Substitutions in a minibinder against thioredoxin domain-containing protein 17

The target is thioredoxin domain-containing protein 17 from Dermanyssoidea.

Target sequence, possibly a single domain of the protein: MQRTEAVKGLEALRTKLSERTKDTAAFVYFVGDRDSETQISWCPDCAASDPVIEDAVKSAKPKATATFITCEVGDKLFWKDETNDFRTSEDLKLTSIPTLLRFGTVGASSD

Starting minibinder sequence: QFSFEKASSDSDVSLRVTYDREKNTLYLVFGDGSKKAELNLNDKSEEERKKAFEKAFKLFSLIMSNGLENITQKVDGLKFKLLQ

Co-folded model of the target and the binder:
Amino acid sequence: MQRTEAVKGLEALRTKLSERTKDTAAFVYFVGDRDSETQISWCPDCAASDPVIEDAVKSAKPKATATFITCEVGDKLFWKDETNDFRTSEDLKLTSIPTLLRFGTVGASSD
Amino acid sequence: QFSFEKASSDSDVSLRVTYDREKNTLYLVFGDGSKKAELNLNDKSEEERKKAFEKAFKLFSLIMSNGLENITQKVDGLKFKLLQ
């Protein structure tokens, strides 16, 4: 499983999730935006978890089709706005970062 | 609105791993939300905090590899406090 697929923002994440087949799980790691030069997130907890997540993903031996996605949710101002899409989306409902979600099979009950 | 209230989105998410900085606690919520675990970090050294994050992400890695089979046993084996 490779960790080169960072997406930025909710629309990009939705697109990435929609590309998976019905039998694949998706594992999404949500973090505050990383500085383009240093790759360090503005979120101290995210900066601390980044190397641990990277190591865990490299060590994983998924049995089948699984996708790991890193999603940069936005800069600090965007994230602190409690009305942002990541906090309000019914399937996400993020309350903190970093957060890891596992989506089961492809969303079968969408409306 | 349509025929659902708590949105199918809740049924699609099978694991959440979060860190609550105010309570200094790692939380795991899995399944339909009825199974929860936590690990408080208040009396942990910096090294122990790193190991706690490693445990949470090891659980994540095990789930990526094996799915949610035997999740309660894995949570207990990693010393997270299982909540009822």
């Amino acid at each position: 499983m490779q960790r080169t697929e960072a997406v930025k923002g909710l629309e990009a994440l939705r697109t990435k999730l929609s590309e998976r087949t019905k039998d694949t799980a998706a594992f999404v790691y949500f973090v505050g935006d990383r500085d383009s030069e240093t790759q360090i997130s503005w979120c101290p907890d995210c900066a601390a978890s980044d190397p641990v997540i990277e190591d865990a993903v490299k060590s994983a031996k998924p049995k089948a089709t699984a996708t790991f996605i890193t999603c940069e949710v936005g800069d600090k101002l965007f994230w602190k706005d409690e009305t942002n899409d990541f906090r309000t989306s019914e399937d996400l409902k993020l309350t903190s970062i970093p957060t890891l979600l596992r989506f089961g099979t492809v969303g079968a009950s969408s409306d | 609105q349509f025929s659902f209230e708590k949105a199918s989105s809740d049924s699609d998410v099978s694991l959440r791993v979060t860190y609550d900085r105010e309570k200094n606690t790692l939380y795991l919520v899995f399944g339909d939300g009825s199974k929860k675990a936590e690990l408080n970090l208040n009396d942990k050294s910096e090294e122990e905090r790193k190991k706690a994050f490693e445990k949470a992400f090891k659980l994540f890695s095990l789930i990526m590899s094996n799915g949610l089979e035997n999740i309660t046993q894995k949570v207990d084996g990693l010393k997270f406090k299982l909540l009822q």

All structures and binding outcomes in this document are computed predictions, not measurements.

Design 1. Swapped into the starting design, R16D and S65Y are predicted to impair binding. Beforehand, binder Arg16 in strand 1 hydrogen-bonds to the backbone of target Leu92 and rests against Leu101, while binder Ser65 in helix 2 bonds to the target backbone at Lys61 and Lys63. The variant cannot be placed reliably on the target, so its contacts are unknown and neither substitution can be singled out. The starting design remains the current lead.

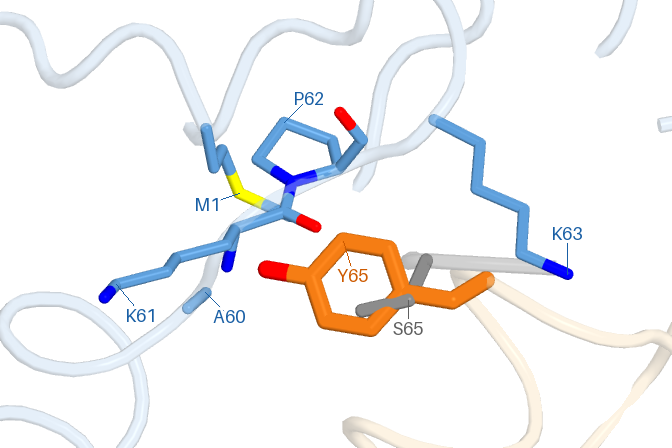
S65Y near target Met1, Ala60, Lys61, Pro62 and Lys63, with the old side chain in gray, the new one in orange and target residues in blue. The close-ups each come from a single predicted structure, whose polar contacts are dashed; the text goes by what most predictions agree on, which may be fewer bonds.

Design 2. The substitutions are D10N and I63K, and the computed verdict is destabilizing for binding. In the current lead, binder Asp10 in a loop only grazes target Glu90, and binder Ile63 in helix 2 brushes target Phe27 and Arg102. No dependable binding geometry emerges for the variant. A lysine may be poorly suited to a spot between an aromatic ring and another positive charge, but its effect cannot be separated from that of D10N.

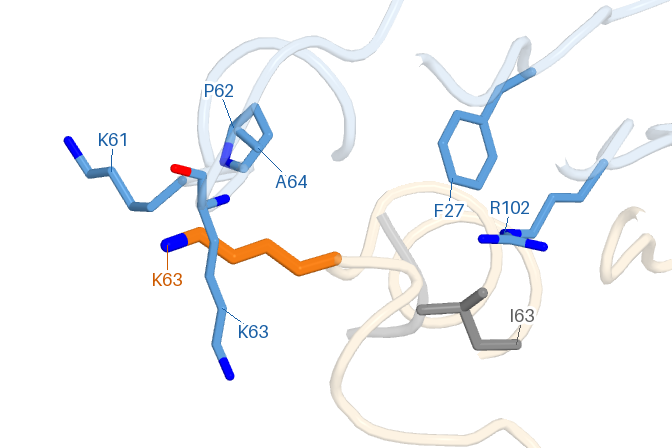
I63K, with the variant overlaid on the earlier pose, near target Phe27, Lys61, Lys63 and Arg102.

Design 3. The status of V17I is a predicted affinity greatly improved over the current lead. At this strand 1 position, both valine and isoleucine share a backbone hydrogen bond with target Leu100 and pack against it. The binder shifts, however, and its neighboring Thr18 gains hydrogen bonds to target Ser96, Thr99 and the Pro98 backbone. The extra carbon plausibly seats the strand better while keeping the beta branching that suits an extended backbone. V17I is carried forward.

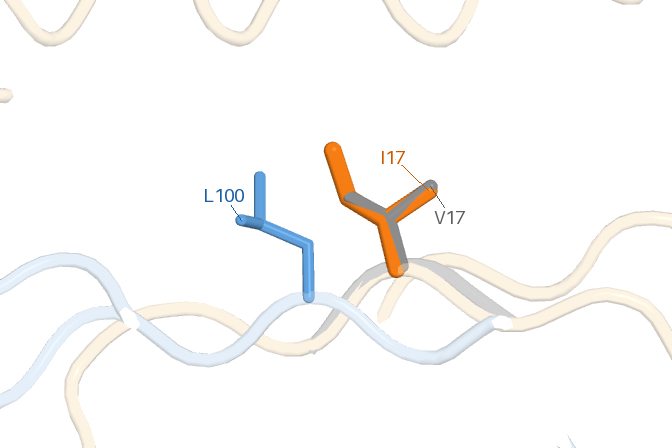
V17I beside target Leu100.

Design 4. From what the model says, E54W with M64I likely diminishes binding severely. Both sites are in helix 2, where binder Glu54 lies against target Val52 and binder Met64 reaches target Met1, Phe27 and Ala60. The variant's placement is too uncertain to read new contacts. A shorter, branched isoleucine may lack methionine's reach, or the bulky tryptophan may crowd the interface. Neither is kept.

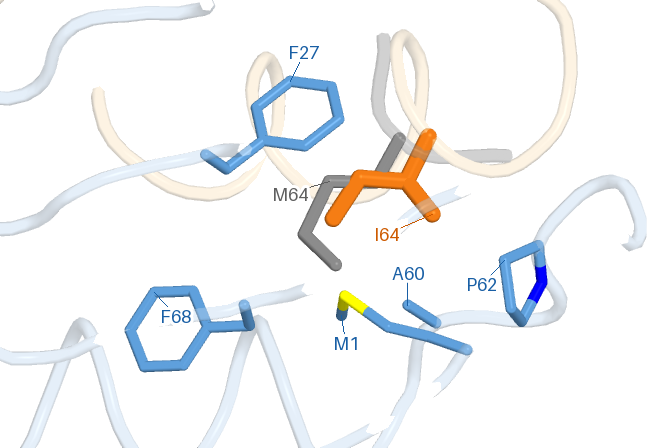
M64I among target Met1, Phe27, Ala60, Pro62 and Phe68.

Design 5. E54R: modelled binding deteriorates sharply versus the current lead. Binder Glu54 packs against target Val52, whereas arginine hardly meets it. The pose shifts, and although binder Asp12 gains a hydrogen bond to the backbone of target Gly104, binder Thr18 loses its hold on target Pro98 and Thr99. This charge reversal on the helix appears to disturb the seating of the strand as well, and Glu54 stays.

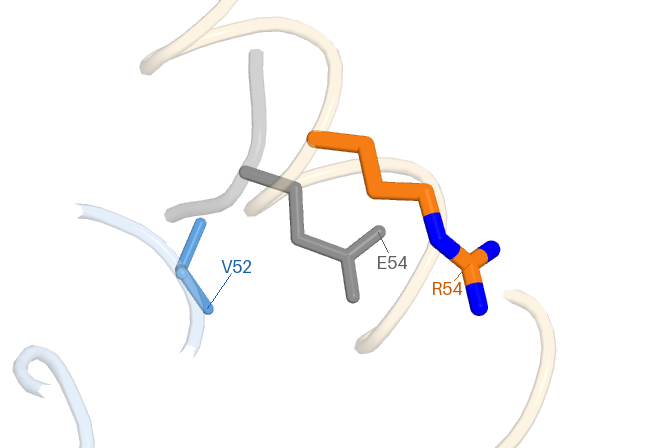
E54R beside target Val52.

Design 6. Introduced into the current lead, I17L and L68K are predicted to impair binding strongly. Binder Leu17 keeps the backbone hydrogen bond with target Leu100 but loses the packing, and loop position 68 trades a glancing contact with target Arg102 for one with Gly107. Despite some gains elsewhere, binder Tyr19 loses its backbone bond with target Pro98, and binder Phe60 leaves target Ile53 and Ala56. Since valine and isoleucine both pack at position 17, beta branching may matter there, though L68K could share the blame.

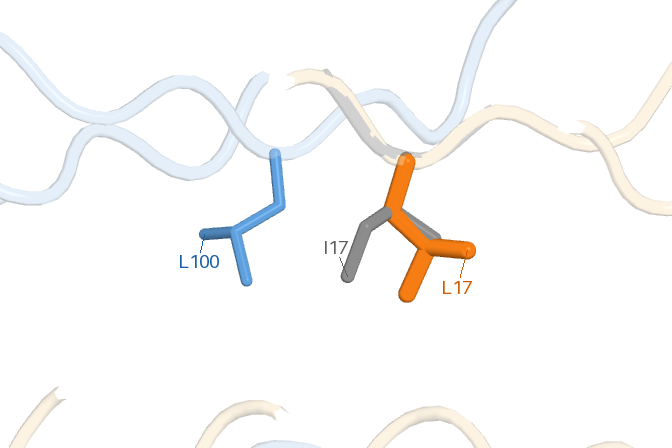
I17L beside target Leu100.

Design 7. For the pair S14R and R21S, the computed verdict is destabilizing for binding. Binder Arg14 in strand 1 keeps the backbone pairing with target Arg102 but loses serine's additional hydrogen bond to it, and brings like charges close together. In the loop after the strand, binder Arg21 gives up its salt bridge and packing with target Asp45, leaving a hydrogen bond from serine. Either change could worsen the charge match, and both are dropped.

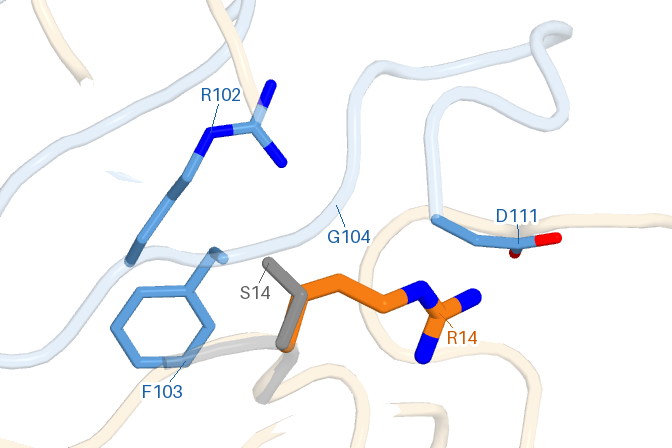
S14R near target Arg102, Phe103, Gly104 and Asp111.

Design 8. R21Q leaves predicted affinity greatly diminished versus the current lead. Neutral glutamine cannot form the salt bridge to target Asp45 and only skims that residue. Binder Tyr19 also loses its backbone bond with target Pro98, and binder Phe57 replaces Phe53 against target Ser49. This isolated substitution suggests that the charge pair helps fasten the end of strand 1, and Arg21 stays.

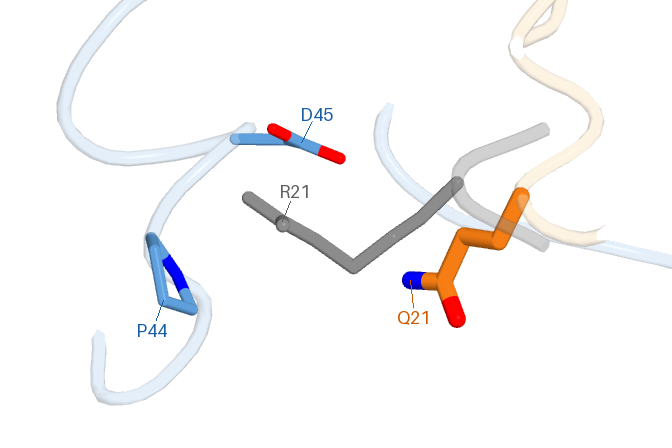
R21Q near target Pro44 and Asp45.

Design 9. According to the model, S14E with L15Q likely diminishes binding by a wide margin. In the current lead, binder Ser14 and Leu15 both form backbone hydrogen bonds with target Arg102. The variant has no trustworthy docked arrangement, so contacts cannot explain the loss. Glutamate would seem to complement the arginine, but its length, or a polar glutamine in place of leucine, may unsettle the strand.

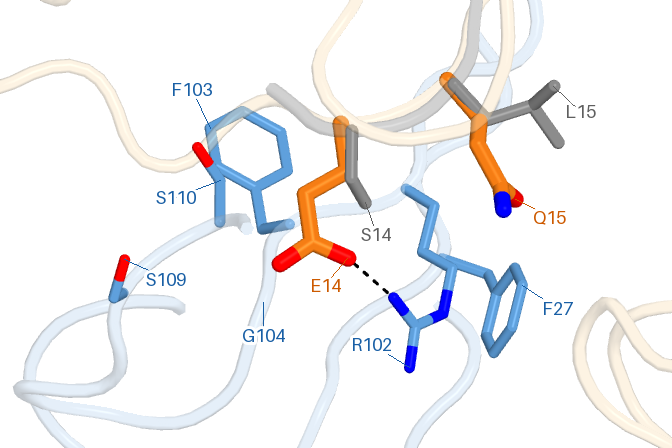
S14E and L15Q near target Phe27, Arg102, Phe103 and Gly104.

Design 10. L28I and K74I: predicted binding improves over the current lead. These binder positions, in strand 2 and helix 3 respectively, make no lasting target contact before or after. Elsewhere, binder Phe53 gains packing with target Ala48 and binder Met64 with target Pro62, while hydrogen bonds from binder Thr18 to target Ser96 and from binder Ser61 to target Ala56 disappear. The contacts do not clearly explain the gain, which may arise indirectly through the binder's fold. Both substitutions are carried forward.

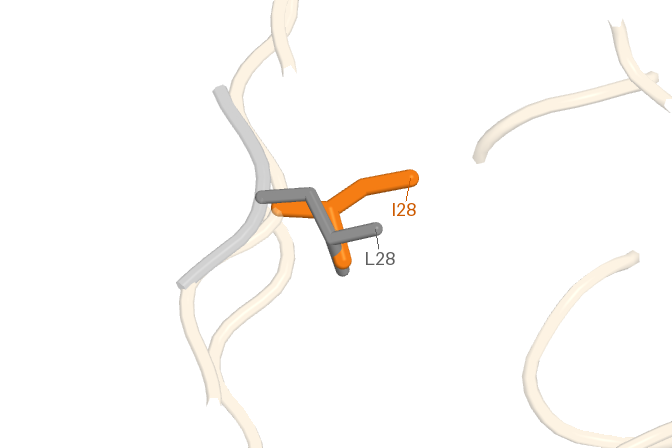
L28I, with no target residue close enough to draw.

Design 11. Swapped into the current lead, V13I and S61H are expected to impair binding. Binder Ile13, in the loop before strand 1, keeps valine's contacts with target Leu101 and Phe103 and adds Asp91. On helix 2, binder His61 keeps target Ala60 but loses Ala56. Other losses include the salt bridge from binder Lys58 to target Asp55 and the packing of binder Leu15 against target Arg102. One or both larger side chains may fit less snugly, and neither is kept.

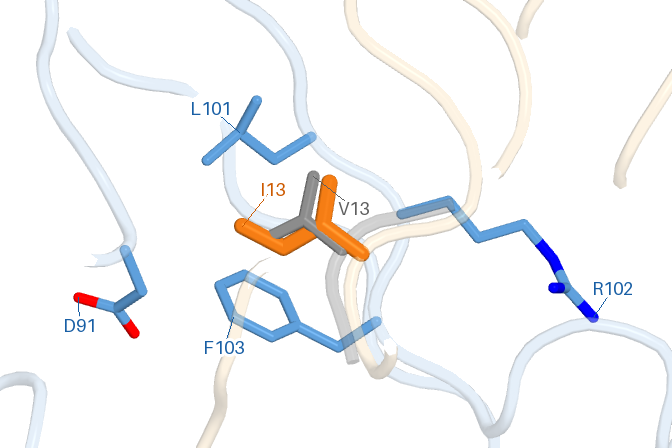
V13I near target Asp91, Leu101, Arg102 and Phe103.

Design 12. The substitutions are Y19N and S65Y, and the computed verdict is strongly destabilizing for binding. Binder Tyr19 in strand 1 leans on target Asp45 and pairs with the Pro98 backbone, whereas Asn19 has only a backbone hydrogen bond to target Ser96. Binder Thr18 also loses its bond to Pro98. Binder Tyr65 keeps serine's bond to target Lys61, adds one to the Ser59 backbone and packs against Ala60 and Lys61. Those additions may fail to offset a loosened strand, although S65Y, also present in design 1, could itself be harmful.

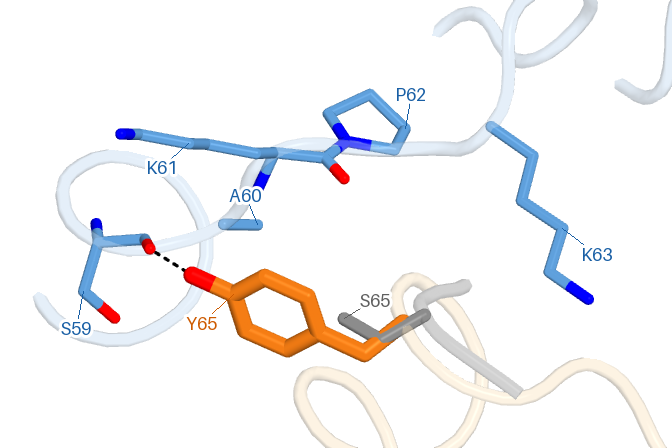
S65Y near target Ser59, Ala60, Lys61, Pro62 and Lys63.

Design 13. With L15Y and F60M, predicted affinity is much diminished versus the current lead. Binder Leu15 pairs with and lies against target Arg102, while binder Phe60 in helix 2 occupies a hydrophobic pocket of target Phe27, Ile53, Ala56, Val57, Phe68 and Leu100. The variant's position on the target is unresolved. A flexible methionine might fill the pocket poorly, or tyrosine might crowd the strand, but the pair does not distinguish these possibilities.

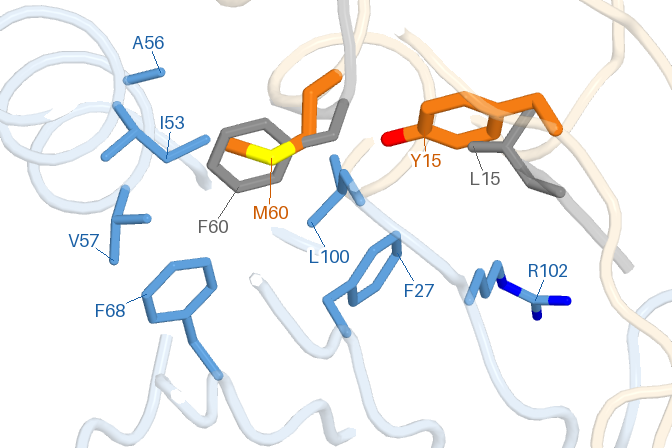
F60M and L15Y with target Phe27, Ile53, Ala56, Val57, Phe68, Leu100 and Arg102.

Design 14. The model indicates that L62D likely diminishes binding. Neither residue at this helix 2 position holds a steady contact with the target. Binder Met64 loses target Pro62, while binder Ser11 and Ser61 gain contacts with target Asp91 and Ala56 respectively, so the interface offers no clear explanation. Aspartate is a poorer helix former than leucine and may weaken the helix that presents the pocket-facing residues. Leu62 stays.

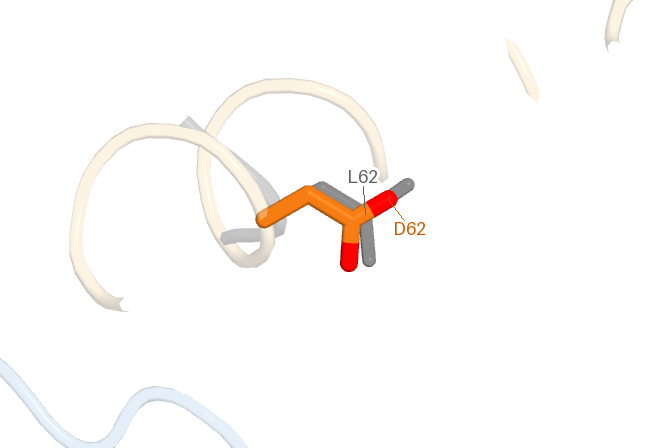
L62D, with no target residue near enough to appear.

Design 15. S14D and F60L: computed binding improves greatly over the current lead. Binder Asp14 keeps the backbone pairing with target Arg102 and replaces serine's other hydrogen bonds with packing and a salt bridge to that arginine. Binder Leu60 retains phenylalanine's pocket contacts except target Val57. Binder Ser61 gains hydrogen bonds to target Ser59 and the Ala56 backbone, while binder Lys58 and Met64 lose target Asp55 and Pro62 respectively. The new charge pair, a better-seated helix or both may account for the gain. Both substitutions are carried forward.

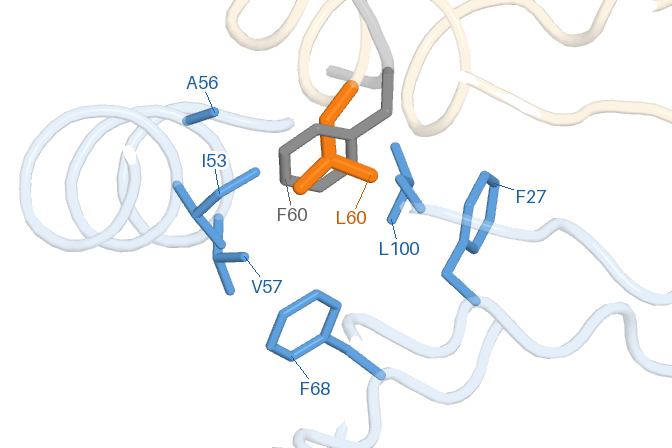
F60L among target Phe27, Ile53, Ala56, Val57, Phe68 and Leu100.

Design 16. Placed in the current lead, L60Y is predicted to impair binding severely. Binder Tyr60 keeps most of leucine's pocket contacts, loses target Ala56 and hydrogen-bonds to the backbone of target Val28 and Leu101. Meanwhile, binder Thr18 and Tyr19 lose their bonds to target Pro98, and Tyr19 leaves target Asp45. Phenylalanine fits here in earlier leads, so the added hydroxyl may be what makes this ring hard to accommodate without displacing the strand. Leu60 stays.

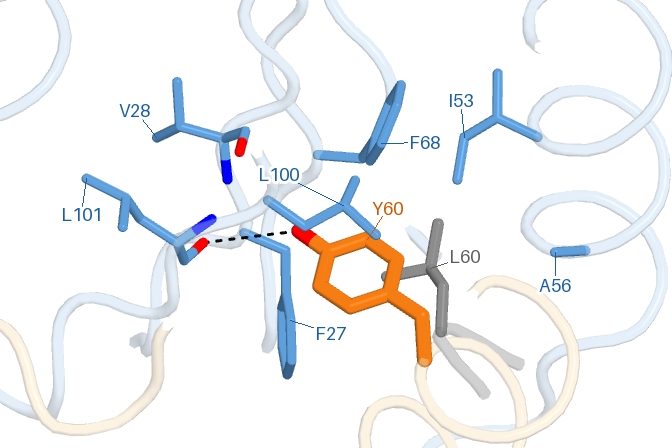
L60Y among target Phe27, Val28, Ile53, Ala56, Phe68, Leu100 and Leu101.

Design 17. For R21M with F53V, the computed verdict is strongly destabilizing for binding. Binder Met21 touches target Asp45 but cannot reproduce arginine's salt bridge. In helix 2, binder Phe53 covers target Ala48 and Ser49, whereas the smaller valine just brushes Val52. Binder Thr18 and Tyr19 lose their bonds to target Pro98, and binder Glu54 loses target Val52. Design 8 suggests that losing Arg21 could suffice, but the missing ring may contribute. Neither substitution is kept.

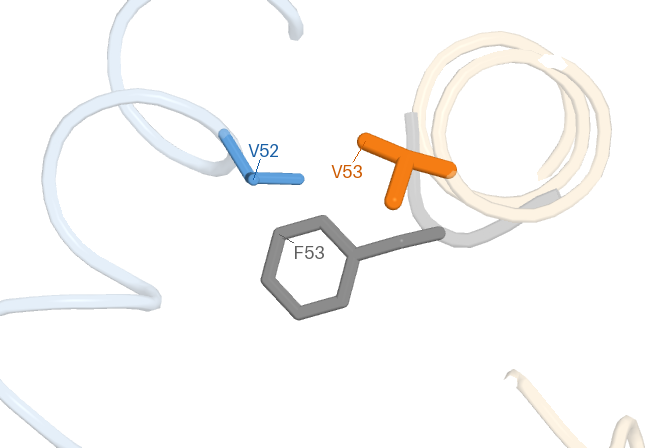
F53V, with the old binder overlaid on the new pose, beside target Val52.

The best design overall is design 15, which carries S14D, V17I, L28I, F60L and K74I. It is predicted to bind far better than the starting design, and its interface is modelled with confidence.

Final sequence: QFSFEKASSDSDVDLRITYDREKNTLYIVFGDGSKKAELNLNDKSEEERKKAFEKAFKLLSLIMSNGLENITQIVDGLKFKLLQ

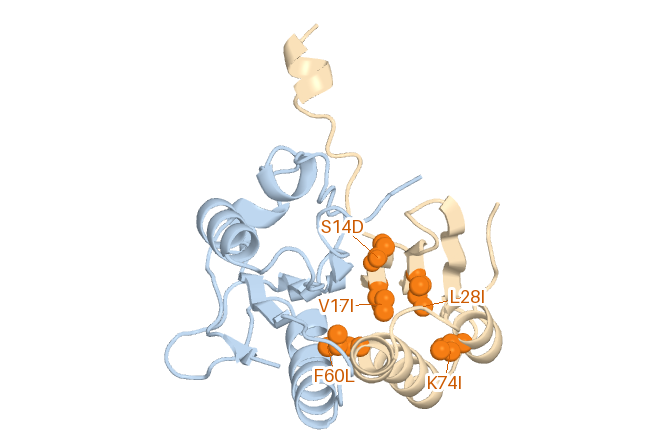
The final complex, with the target in pale blue, the binder in pale orange and the side chains that differ from the start as orange spheres.

The predictions favor a binder whose strand 1 pairs with the target backbone along Pro98, Leu100 and Arg102. Binder position 17 does best with a beta-branched hydrophobic side chain, and isoleucine there is the only gain traced to a single substitution. Binder Thr18 and Tyr19 secure the strand at target Pro98, and loss of those bonds recurs among the large predicted setbacks. Complementary charges flank this stretch: binder Arg21 meets target Asp45, and binder Asp14 meets target Arg102, although the benefit of Asp14 is seen only together with Leu60.

On helix 2, the predictions favor a nonpolar residue at binder position 60, leucine in the best design, for the pocket around target Phe27, Ile53 and Leu100. Binder Phe53, Phe57 and Met64 extend the hydrophobic surface, Glu54 rests against target Val52, and the small Ser61 supplies hydrogen bonds. Single substitutions argue against glutamine at binder position 21, arginine at 54, tyrosine at 60 and aspartate at 62. Paired substitutions warn less definitely against arginine at 14, leucine at 17, tyrosine at 65, and replacing Leu15, Tyr19 or Met64. Throughout, added local contacts do not improve predicted binding when the strand's pairing with the target is lost at Pro98.